# Tuning a nanobody against a bacterial repeat protein

The target is a tetratrico peptide repeat group 5 domain-containing protein from Alcaligenaceae.

Target sequence, possibly a single domain: MACDVLRVLAYAQLQNNQPGNALTLLTALGYLDGLDVRSRAMKALAQLRGGAPADALATLQEGTDKGEDMPLFNLIRAQAYMKQGQTTLARAAMQRFVSTRDRAPNLSPKR

Starting nanobody, numbered sequentially along the chain: QVQLQESGGGLVQAGGSLRLSCAASGTISYIDGMGWYRQAPGKEREFVATILEDGSTFYADSVKGRFTISRDNAKNTVYLQMNSLKPEDTAVYYCAVIQILLEGIYYWGQGTQVTVSS

Computed backbone of the complex, before any changes:
Amino acid sequence: MACDVLRVLAYAQLQNNQPGNALTLLTALGYLDGLDVRSRAMKALAQLRGGAPADALATLQEGTDKGEDMPLFNLIRAQAYMKQGQTTLARAAMQRFVSTRDRAPNLSPKR
Amino acid sequence: QVQLQESGGGLVQAGGSLRLSCAASGTISYIDGMGWYRQAPGKEREFVATILEDGSTFYADSVKGRFTISRDNAKNTVYLQMNSLKPEDTAVYYCAVIQILLEGIYYWGQGTQVTVSS
């Protein structure tokens, strides 16, 4: 319950453009319950939006070292690498992201 | 949910230019990026270009240097300027949005046809 509240509050802080508050909540979550793969992506996103791309990359690397993987890691990496001027790495990360997202064939809204 | 409407397609001679537009509407709280994909008859959909919320842009190798993606932040509208068009650019072009925060849903429009004659 408390950890679910932290996740919901962190999400709301990111949606309200408060990445510093979100990072504080997600850091607390990490100490209390650990980060699942989605909460790790949120923490990295908070770090990225807060101007800390190196911290975002490190947060994602911790997940990768544990075998975590999801497409959003590569989207965040692409943005972080671009902020560092590492264009080649950013392109590679983006290519990985789009290859996992462009498999959806539904091209029209169904009503 | 997000609704996407592409426009600006048409018939153009090789070497010509077109500008595609995509307007996003609906119940949107945050968009992390918008992009373009295309699908030629009998082929799989392929990535064309993406622009992220921070303005970073990414292109498929096949269009780099010829296509430019841009965004009007005030209107949730993305544009694709297509120059030096080739017959192999002929496809239906689809707009897509990216939302990082855990919904996992990739929204697609109905597409706009681009036909490049030789």

None of these binders has been made or tested, and every structure and binding effect described here is a prediction.

The first mutant changes the binder's isoleucine 105 to tryptophan and tyrosine 106 to phenylalanine, and the modelled interaction gets stronger. Both sit in CDR3, the third binding loop. Ile105 has no steady contact, whereas Trp105 reaches the target's Pro71, Leu72 and Phe97, a greasy patch well suited to a broad ring. Phe106 lies against the target's Arg101, as the tyrosine did. The tryptophan looks like the main contributor, though the mutations are not tried separately. Both are kept.

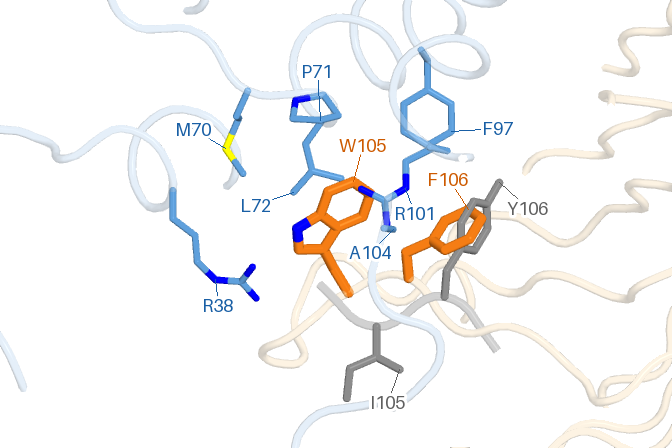
Isoleucine 105 to tryptophan and tyrosine 106 to phenylalanine near Pro71, Leu72, Phe97 and Arg101, with old side chains gray, new ones orange and target residues blue. The close-ups each come from a single predicted structure, whose polar contacts are dashed; the discussion ignores those that don't recur across predictions.

Changing leucine 52 to arginine and glycine 104 to glutamate in that design is predicted to diminish binding. In CDR2, Leu52 rests against the target's Leu75 and Gln79, but arginine only grazes Gln79, and the binder shifts. Position 104 has no steady contact either way. The loss of a nonpolar partner for Leu75 may be the cost, and both mutations are dropped.

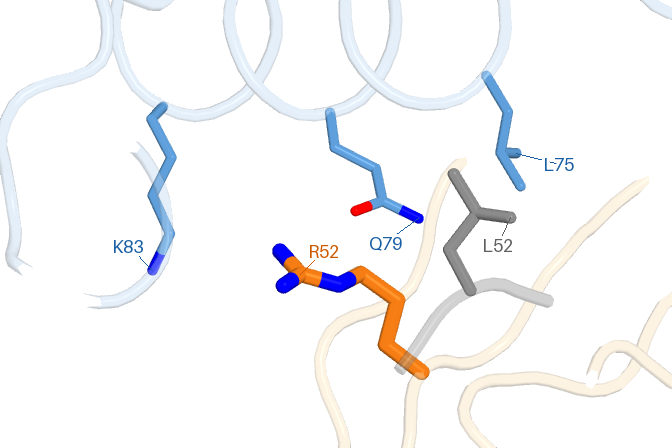
Leucine 52 to arginine, beside the target's Leu75, Gln79 and Lys83.

With leucine 52 to arginine and isoleucine 100 to tryptophan, the modelled interaction gets much weaker. Ile100, in CDR3, normally nestles among the target's Leu45, Leu72 and Leu75 while its backbone hydrogen-bonds to Arg38. The mutant has no reliable predicted placement, so its contacts cannot be read. Tryptophan may be too bulky here, although the arginine could share the blame.

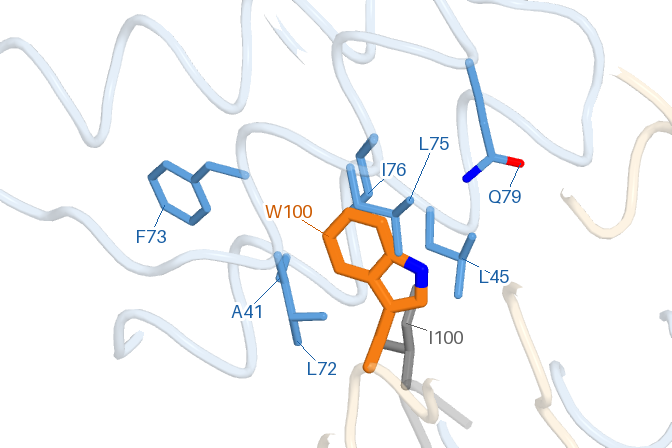
Isoleucine 100 to tryptophan, laid onto the earlier design's pose near the target's Leu45, Leu72 and Leu75.

Two CDR3 mutations, isoleucine 98 to valine and leucine 102 to serine, are together predicted to boost binding. Val98 keeps the target's Leu75 but gives up Phe97, and Ser102 preserves a backbone hydrogen bond to the target's Arg38. The binder also repositions. These contacts do not explain the gain, though serine may suit the charged neighborhood better than leucine does. Both join the best design so far.

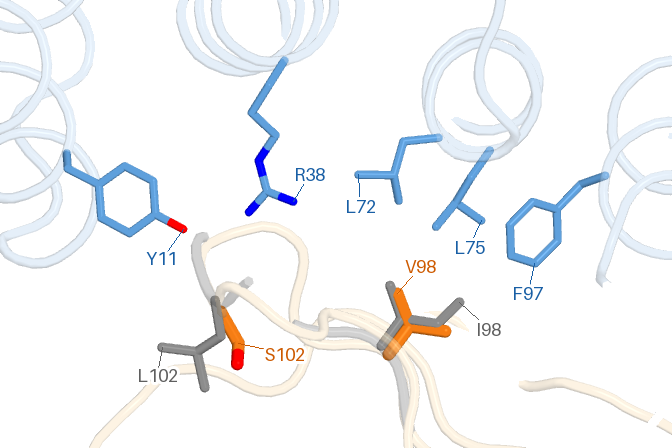
Isoleucine 98 to valine and leucine 102 to serine, with the target's Arg38, Leu75 and Phe97.

The modelled interaction gets far weaker when leucine 52 goes to aspartate and tyrosine 107 to methionine. Leu52 by now only brushes the target's Leu75 and Gln79, and aspartate swaps these for a faint contact with Lys83. Neither residue at 107 holds steady contact. The binder moves, gaining a salt bridge from its Asp54 to the target's Lys83 but losing the bond from its Ile100 to Arg38. As with arginine, charge at 52 may be unwelcome.

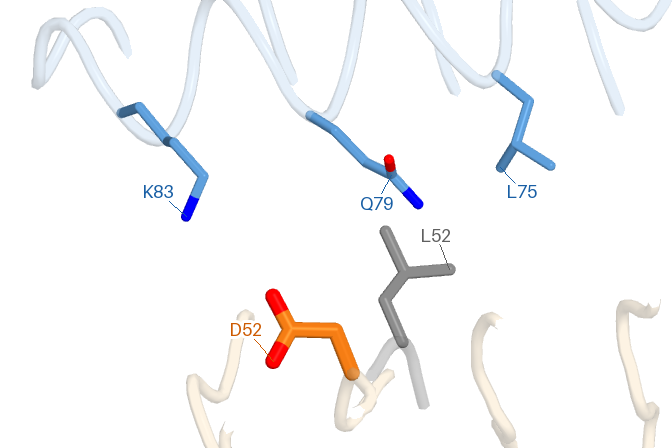
Leucine 52 to aspartate, near the target's Leu75, Gln79 and Lys83.

Next come isoleucine 100 to valine and glycine 104 to tryptophan, a pair predicted to diminish binding. In a shifted pose, Val100 keeps the target's Arg38, Leu45 and Leu72 and picks up Met42, but loses Leu75. Trp104 merely skims the target's Asn106. Valine may be a little short for this hydrophobic site, and the added ring finds little to cover.

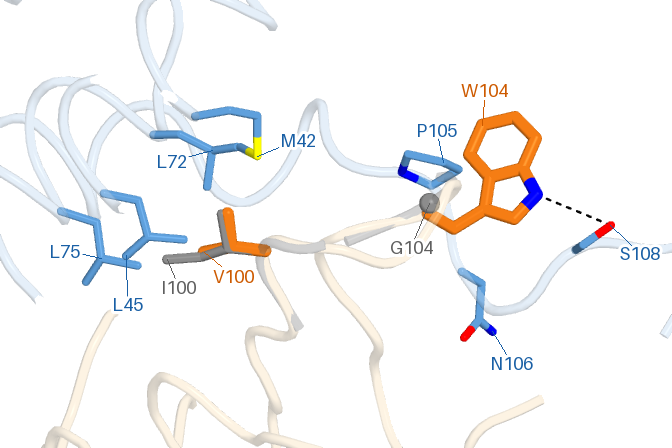
Isoleucine 100 to valine and glycine 104 to tryptophan, with the target's Met42, Leu45, Leu72, Leu75 and Asn106.

Switching tryptophan 105 to arginine and phenylalanine 106 back to tyrosine makes the modelled interaction weaker. Tryptophan covers the target's Pro71, Leu72, Phe97 and Arg101, while arginine holds none of them steadily. Tyr106 touches Phe97 as well as Arg101, but the binder shifts and loses its backbone bonds from positions 100 and 102 to the target's Arg38. A positive charge is probably a poor substitute for a ring on an oily patch flanked by arginines.

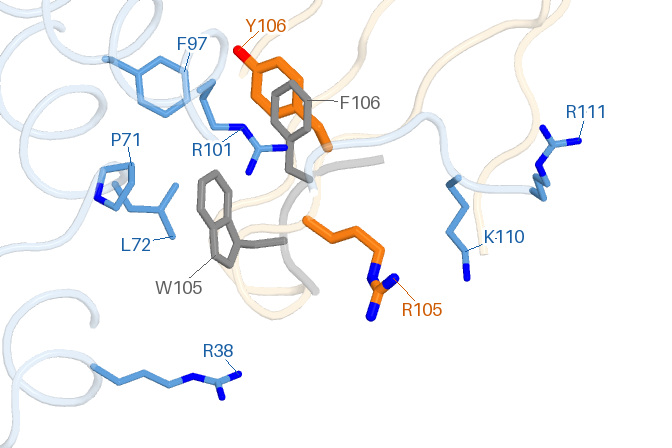
Tryptophan 105 to arginine and phenylalanine 106 to tyrosine, by the target's Pro71, Leu72, Phe97 and Arg101.

Isoleucine 100 to threonine, combined with serine 102 to arginine, is predicted to diminish binding sharply. Both backbone bonds to the target's Arg38 survive, but the smaller, polar Thr100 retains only Leu72 of the target's leucine cluster. Arg102 also brings a positive charge close to Arg38. Either could hurt, and the backbone bonds alone do not appear to be enough.

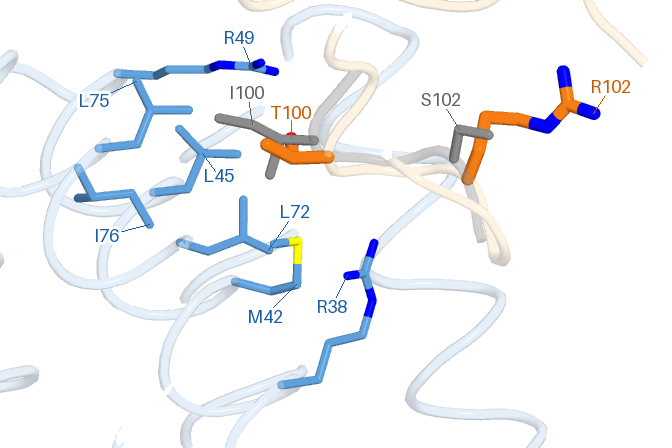
Isoleucine 100 to threonine and serine 102 to arginine, with the target's Arg38, Leu45, Leu72 and Leu75.

For leucine 101 to tyrosine plus serine 102 to asparagine, the modelled interaction gets much weaker. The binder's Leu101 touches the target's Tyr11, Leu14, Gln15 and Leu45, with a backbone bond to Tyr11. Tyrosine keeps only Gln15. Asn102 is left with a glancing contact to the target's Arg38, and Ile100 loses its bond there too. The rigid ring may fit badly and disturb the loop, but the asparagine's part cannot be separated out.

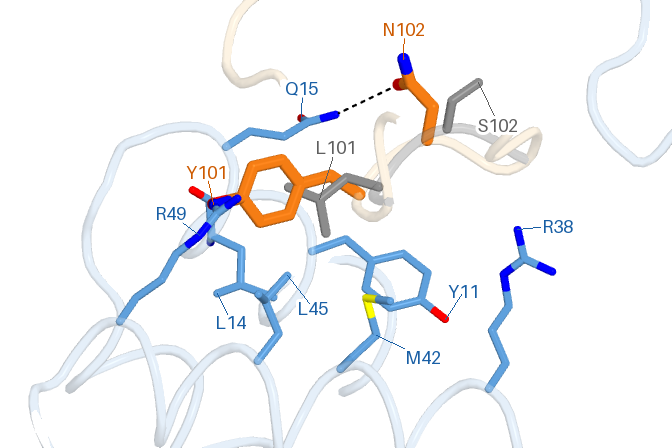
Leucine 101 to tyrosine and serine 102 to asparagine, near the target's Tyr11, Leu14, Gln15 and Arg38.

On its own, phenylalanine 58 to lysine is predicted to diminish binding severely. This CDR2 ring lies against the target's Arg91 and Met94, and without it no trustworthy placement emerges. Lysine removes a flat hydrophobic surface and would put a positive charge near Arg91, both plausible reasons for the loss.

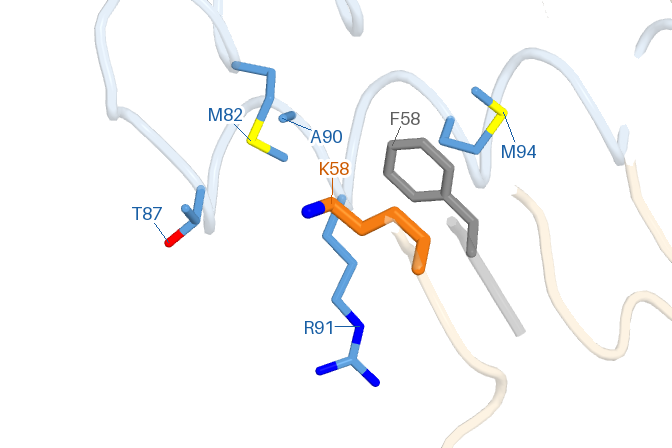
Phenylalanine 58 to lysine, with the target's Met82, Ala90, Arg91 and Met94.

A mutant with serine 29 to histidine and tryptophan 105 to valine has a far weaker modelled interaction. Position 29, in CDR1, just grazes the target's Gln15 before and after. Val105 reaches only the target's Leu72, leaving Pro71, Phe97 and Arg101. Since isoleucine also made little contact here, the patch seems to need breadth as well as hydrophobicity.

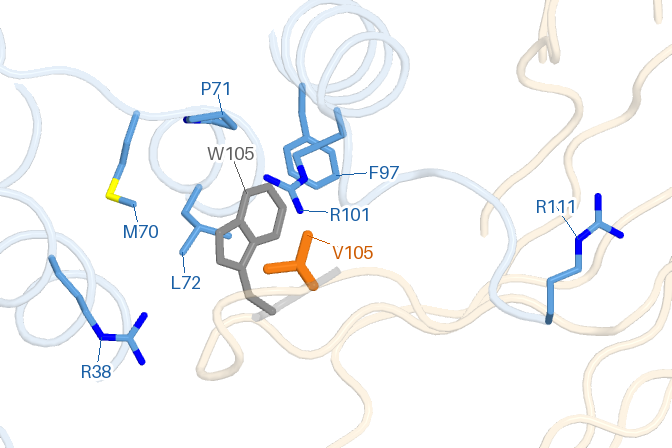
Tryptophan 105 to valine, beside the target's Pro71, Leu72, Phe97 and Arg101.

Glycine 33 to alanine, a single mutation in CDR1, is predicted to boost binding. Glycine has no steady contact, and alanine's methyl group lightly touches the target's Leu75. So faint a contact may not be the whole reason, since alanine also restricts the backbone and could steady the loop. Ala33 is carried forward.

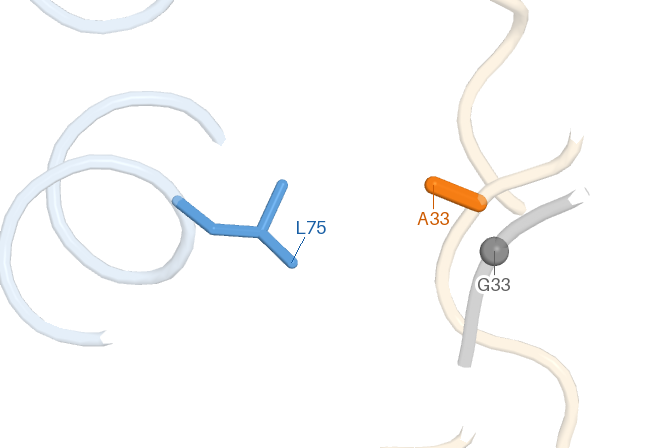
Glycine 33 to alanine, next to the target's Leu75.

Replacing leucine 101 with glutamate leaves the modelled interaction about the same. Glutamate still lies along the target's Leu14 and Gln15, and trades Leu45 for a salt bridge with Arg49. Elsewhere, the binder's Phe58 loses the target's Ala90 and its Ile100 loses Met42. The new charge pair perhaps just offsets the lost packing, and leucine stays.

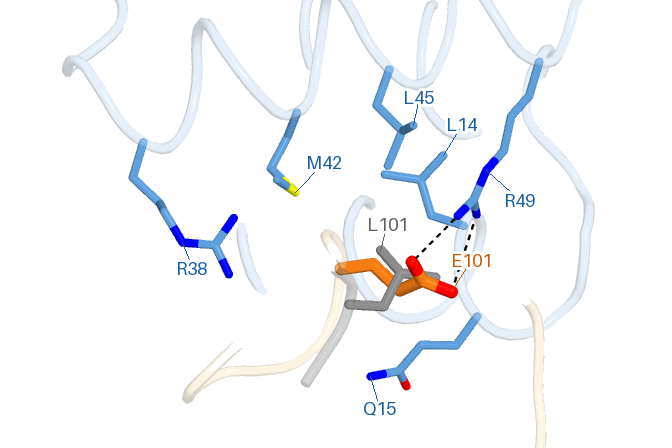
Leucine 101 to glutamate, with the target's Leu14, Gln15, Leu45 and Arg49.

When serine 56 becomes glycine and tyrosine 107 becomes aspartate, the modelled interaction gets weaker. Ser56, in CDR2, leans on the target's Met82, which glycine scarcely reaches. Position 107 again has no steady contact, yet the binder's Ile100 and Ser102 lose their backbone bonds to the target's Arg38. Tyr107 might support CDR3 indirectly, though the paired mutation leaves that open.

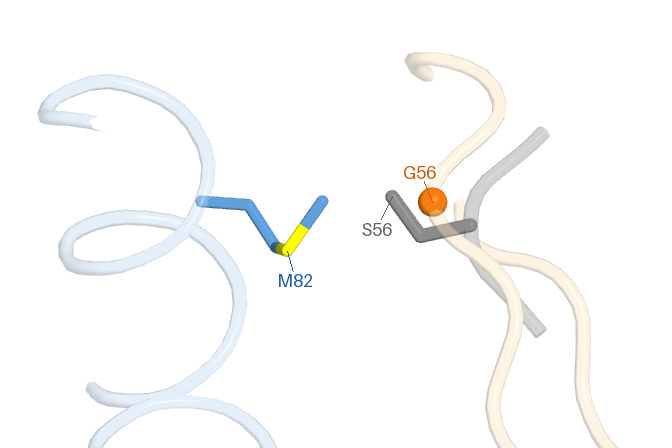
Serine 56 to glycine, beside the target's Met82.

Aspartate 32 to asparagine together with serine 102 to threonine is predicted to leave binding roughly unchanged. Neutralizing Asp32, in CDR1, removes a salt bridge to the target's Arg49 and leaves a light touch on Leu45. Thr102 keeps the backbone bond to Arg38. The binder's Glu53 and Asp54 gain contact with the target's Gln79, which may compensate for the bridge and for some lost CDR3 packing. Neither mutation is adopted.

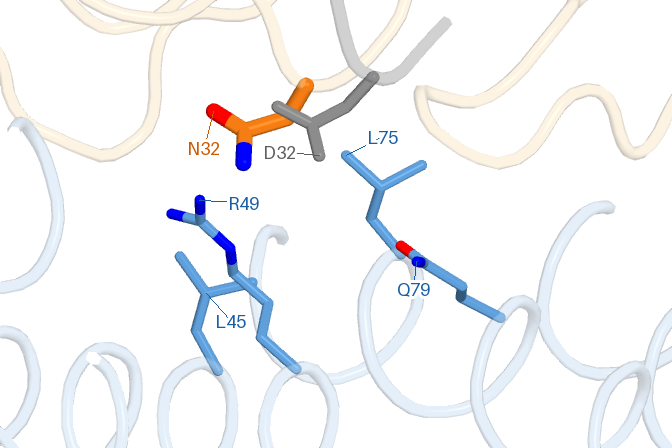
Aspartate 32 to asparagine, near the target's Leu45 and Arg49.

With serine 29 to phenylalanine and serine 102 to aspartate, the modelled interaction gets stronger. Phe29 settles against the target's Gln15, where serine has no steady hold. Asp102 keeps the backbone bond to the target's Arg38, and the binder's Leu101 gains one too while losing Leu45. A negative charge should suit the vicinity of Arg38, although no salt bridge appears and the credit cannot be divided. Both enter the best design so far.

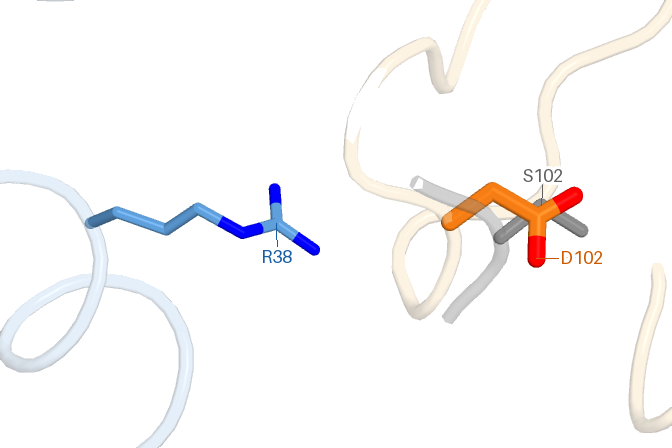
Serine 102 to aspartate, with the target's Arg38.

Phenylalanine 58 to alanine is predicted to diminish binding greatly. The ring spans the target's Met82, Ala90, Arg91 and Met94, whereas alanine keeps only Met82. The binder shifts, and its Thr50 and Leu52 slide from Met94 to Met82. Because alanine adds no charge, this suggests that losing the ring is damaging in itself.

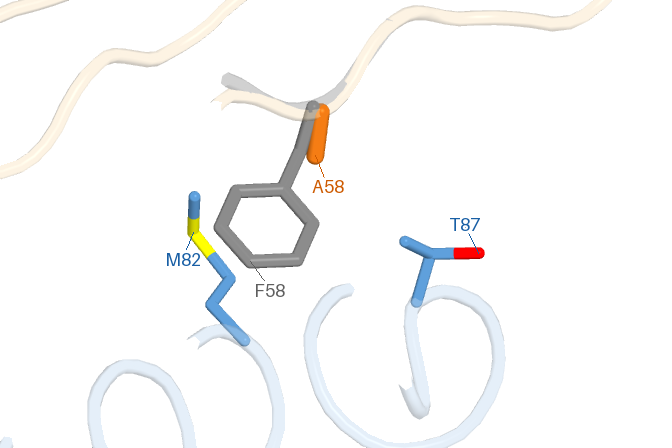
Phenylalanine 58 to alanine near the target's Met82 and Thr87, with the old binder laid onto the new pose.

Taking alanine 33 back to glycine and serine 56 to threonine makes the modelled interaction much weaker. The light contact with the target's Leu75 disappears, while Thr56 still meets Met82. The binder's Lys64 also ends up near the target's like-charged Arg91. The result fits alanine's earlier benefit, but these small contact changes do not readily explain so large a drop.

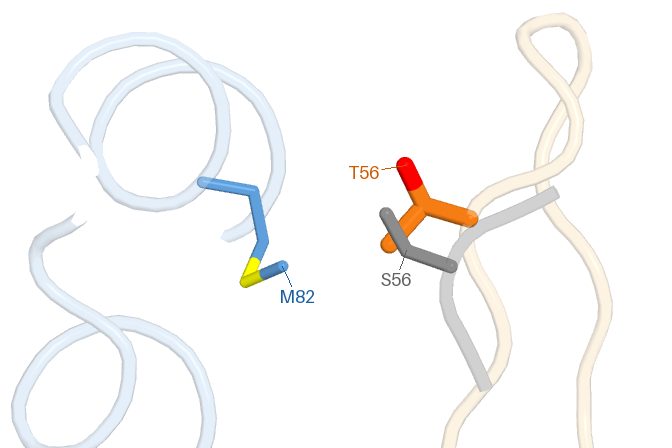
Serine 56 to threonine, next to the target's Met82.

Changing phenylalanine 29 to methionine and glutamate 103 to leucine is predicted to diminish binding steeply. Met29 still touches the target's Gln15, and Leu103, in CDR3, makes fuller contact with Arg38 than glutamate did. However, the binder moves, and its Ile100 and Leu101 lose their backbone bonds to Arg38. The glutamate's charge may have helped hold the loop there despite little direct contact.

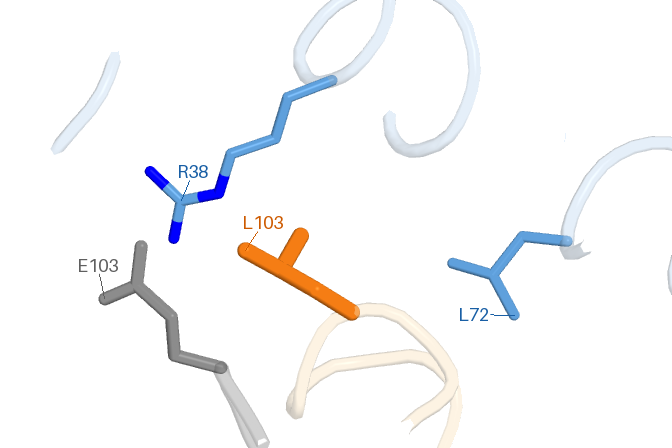
Glutamate 103 to leucine near the target's Arg38 and Leu72, with the old binder laid onto the new pose.

The best design overall carries Phe29, Ala33, Val98, Asp102, Trp105 and Phe106. Its interface is modelled with confidence, and it is predicted to bind far more strongly than the starting nanobody.

Final sequence: QVQLQESGGGLVQAGGSLRLSCAASGTIFYIDAMGWYRQAPGKEREFVATILEDGSTFYADSVKGRFTISRDNAKNTVYLQMNSLKPEDTAVYYCAVVQILDEGWFYWGQGTQVTVSS

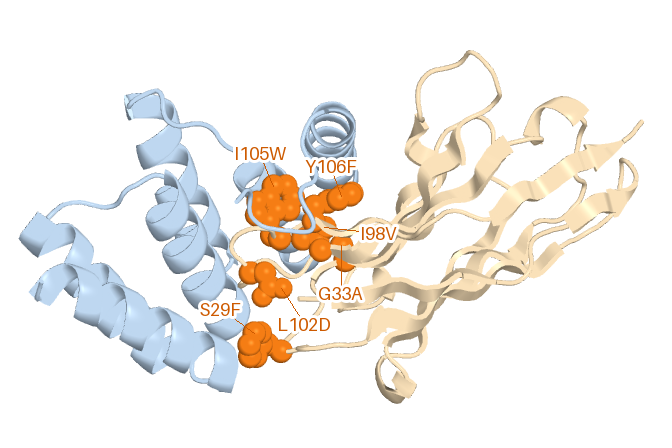
The final complex, with the target pale blue, the binder pale orange and side chains that differ from the start as orange spheres.

For this target, the predictions favor well-fitted hydrophobic side chains at a few binder positions. Phe58 has the most direct support, covering the target's Met82, Ala90, Arg91 and Met94. Position 100 does best with isoleucine among the target's Met42, Leu45, Leu72, Leu75 and Ile76, and position 105 with a broad ring over Pro71, Leu72, Phe97 and Arg101. Alanine is preferred to glycine at 33, and leucine remains the choice at 52.

Around these anchors, the predictions favor a CDR3 backbone that hydrogen-bonds to the target's Arg38 through positions 100 to 102, with acidic side chains at 102 and 103. Position 101 accepts leucine or glutamate. Phe29, Val98 and Phe106 add contacts, though each arrived with a partner mutation. The changes to avoid are removing the ring at 58 and, on the less certain evidence of paired mutations, adding charge at 52, resizing Ile100, shrinking Trp105, or placing positive side chains beside the target's arginines.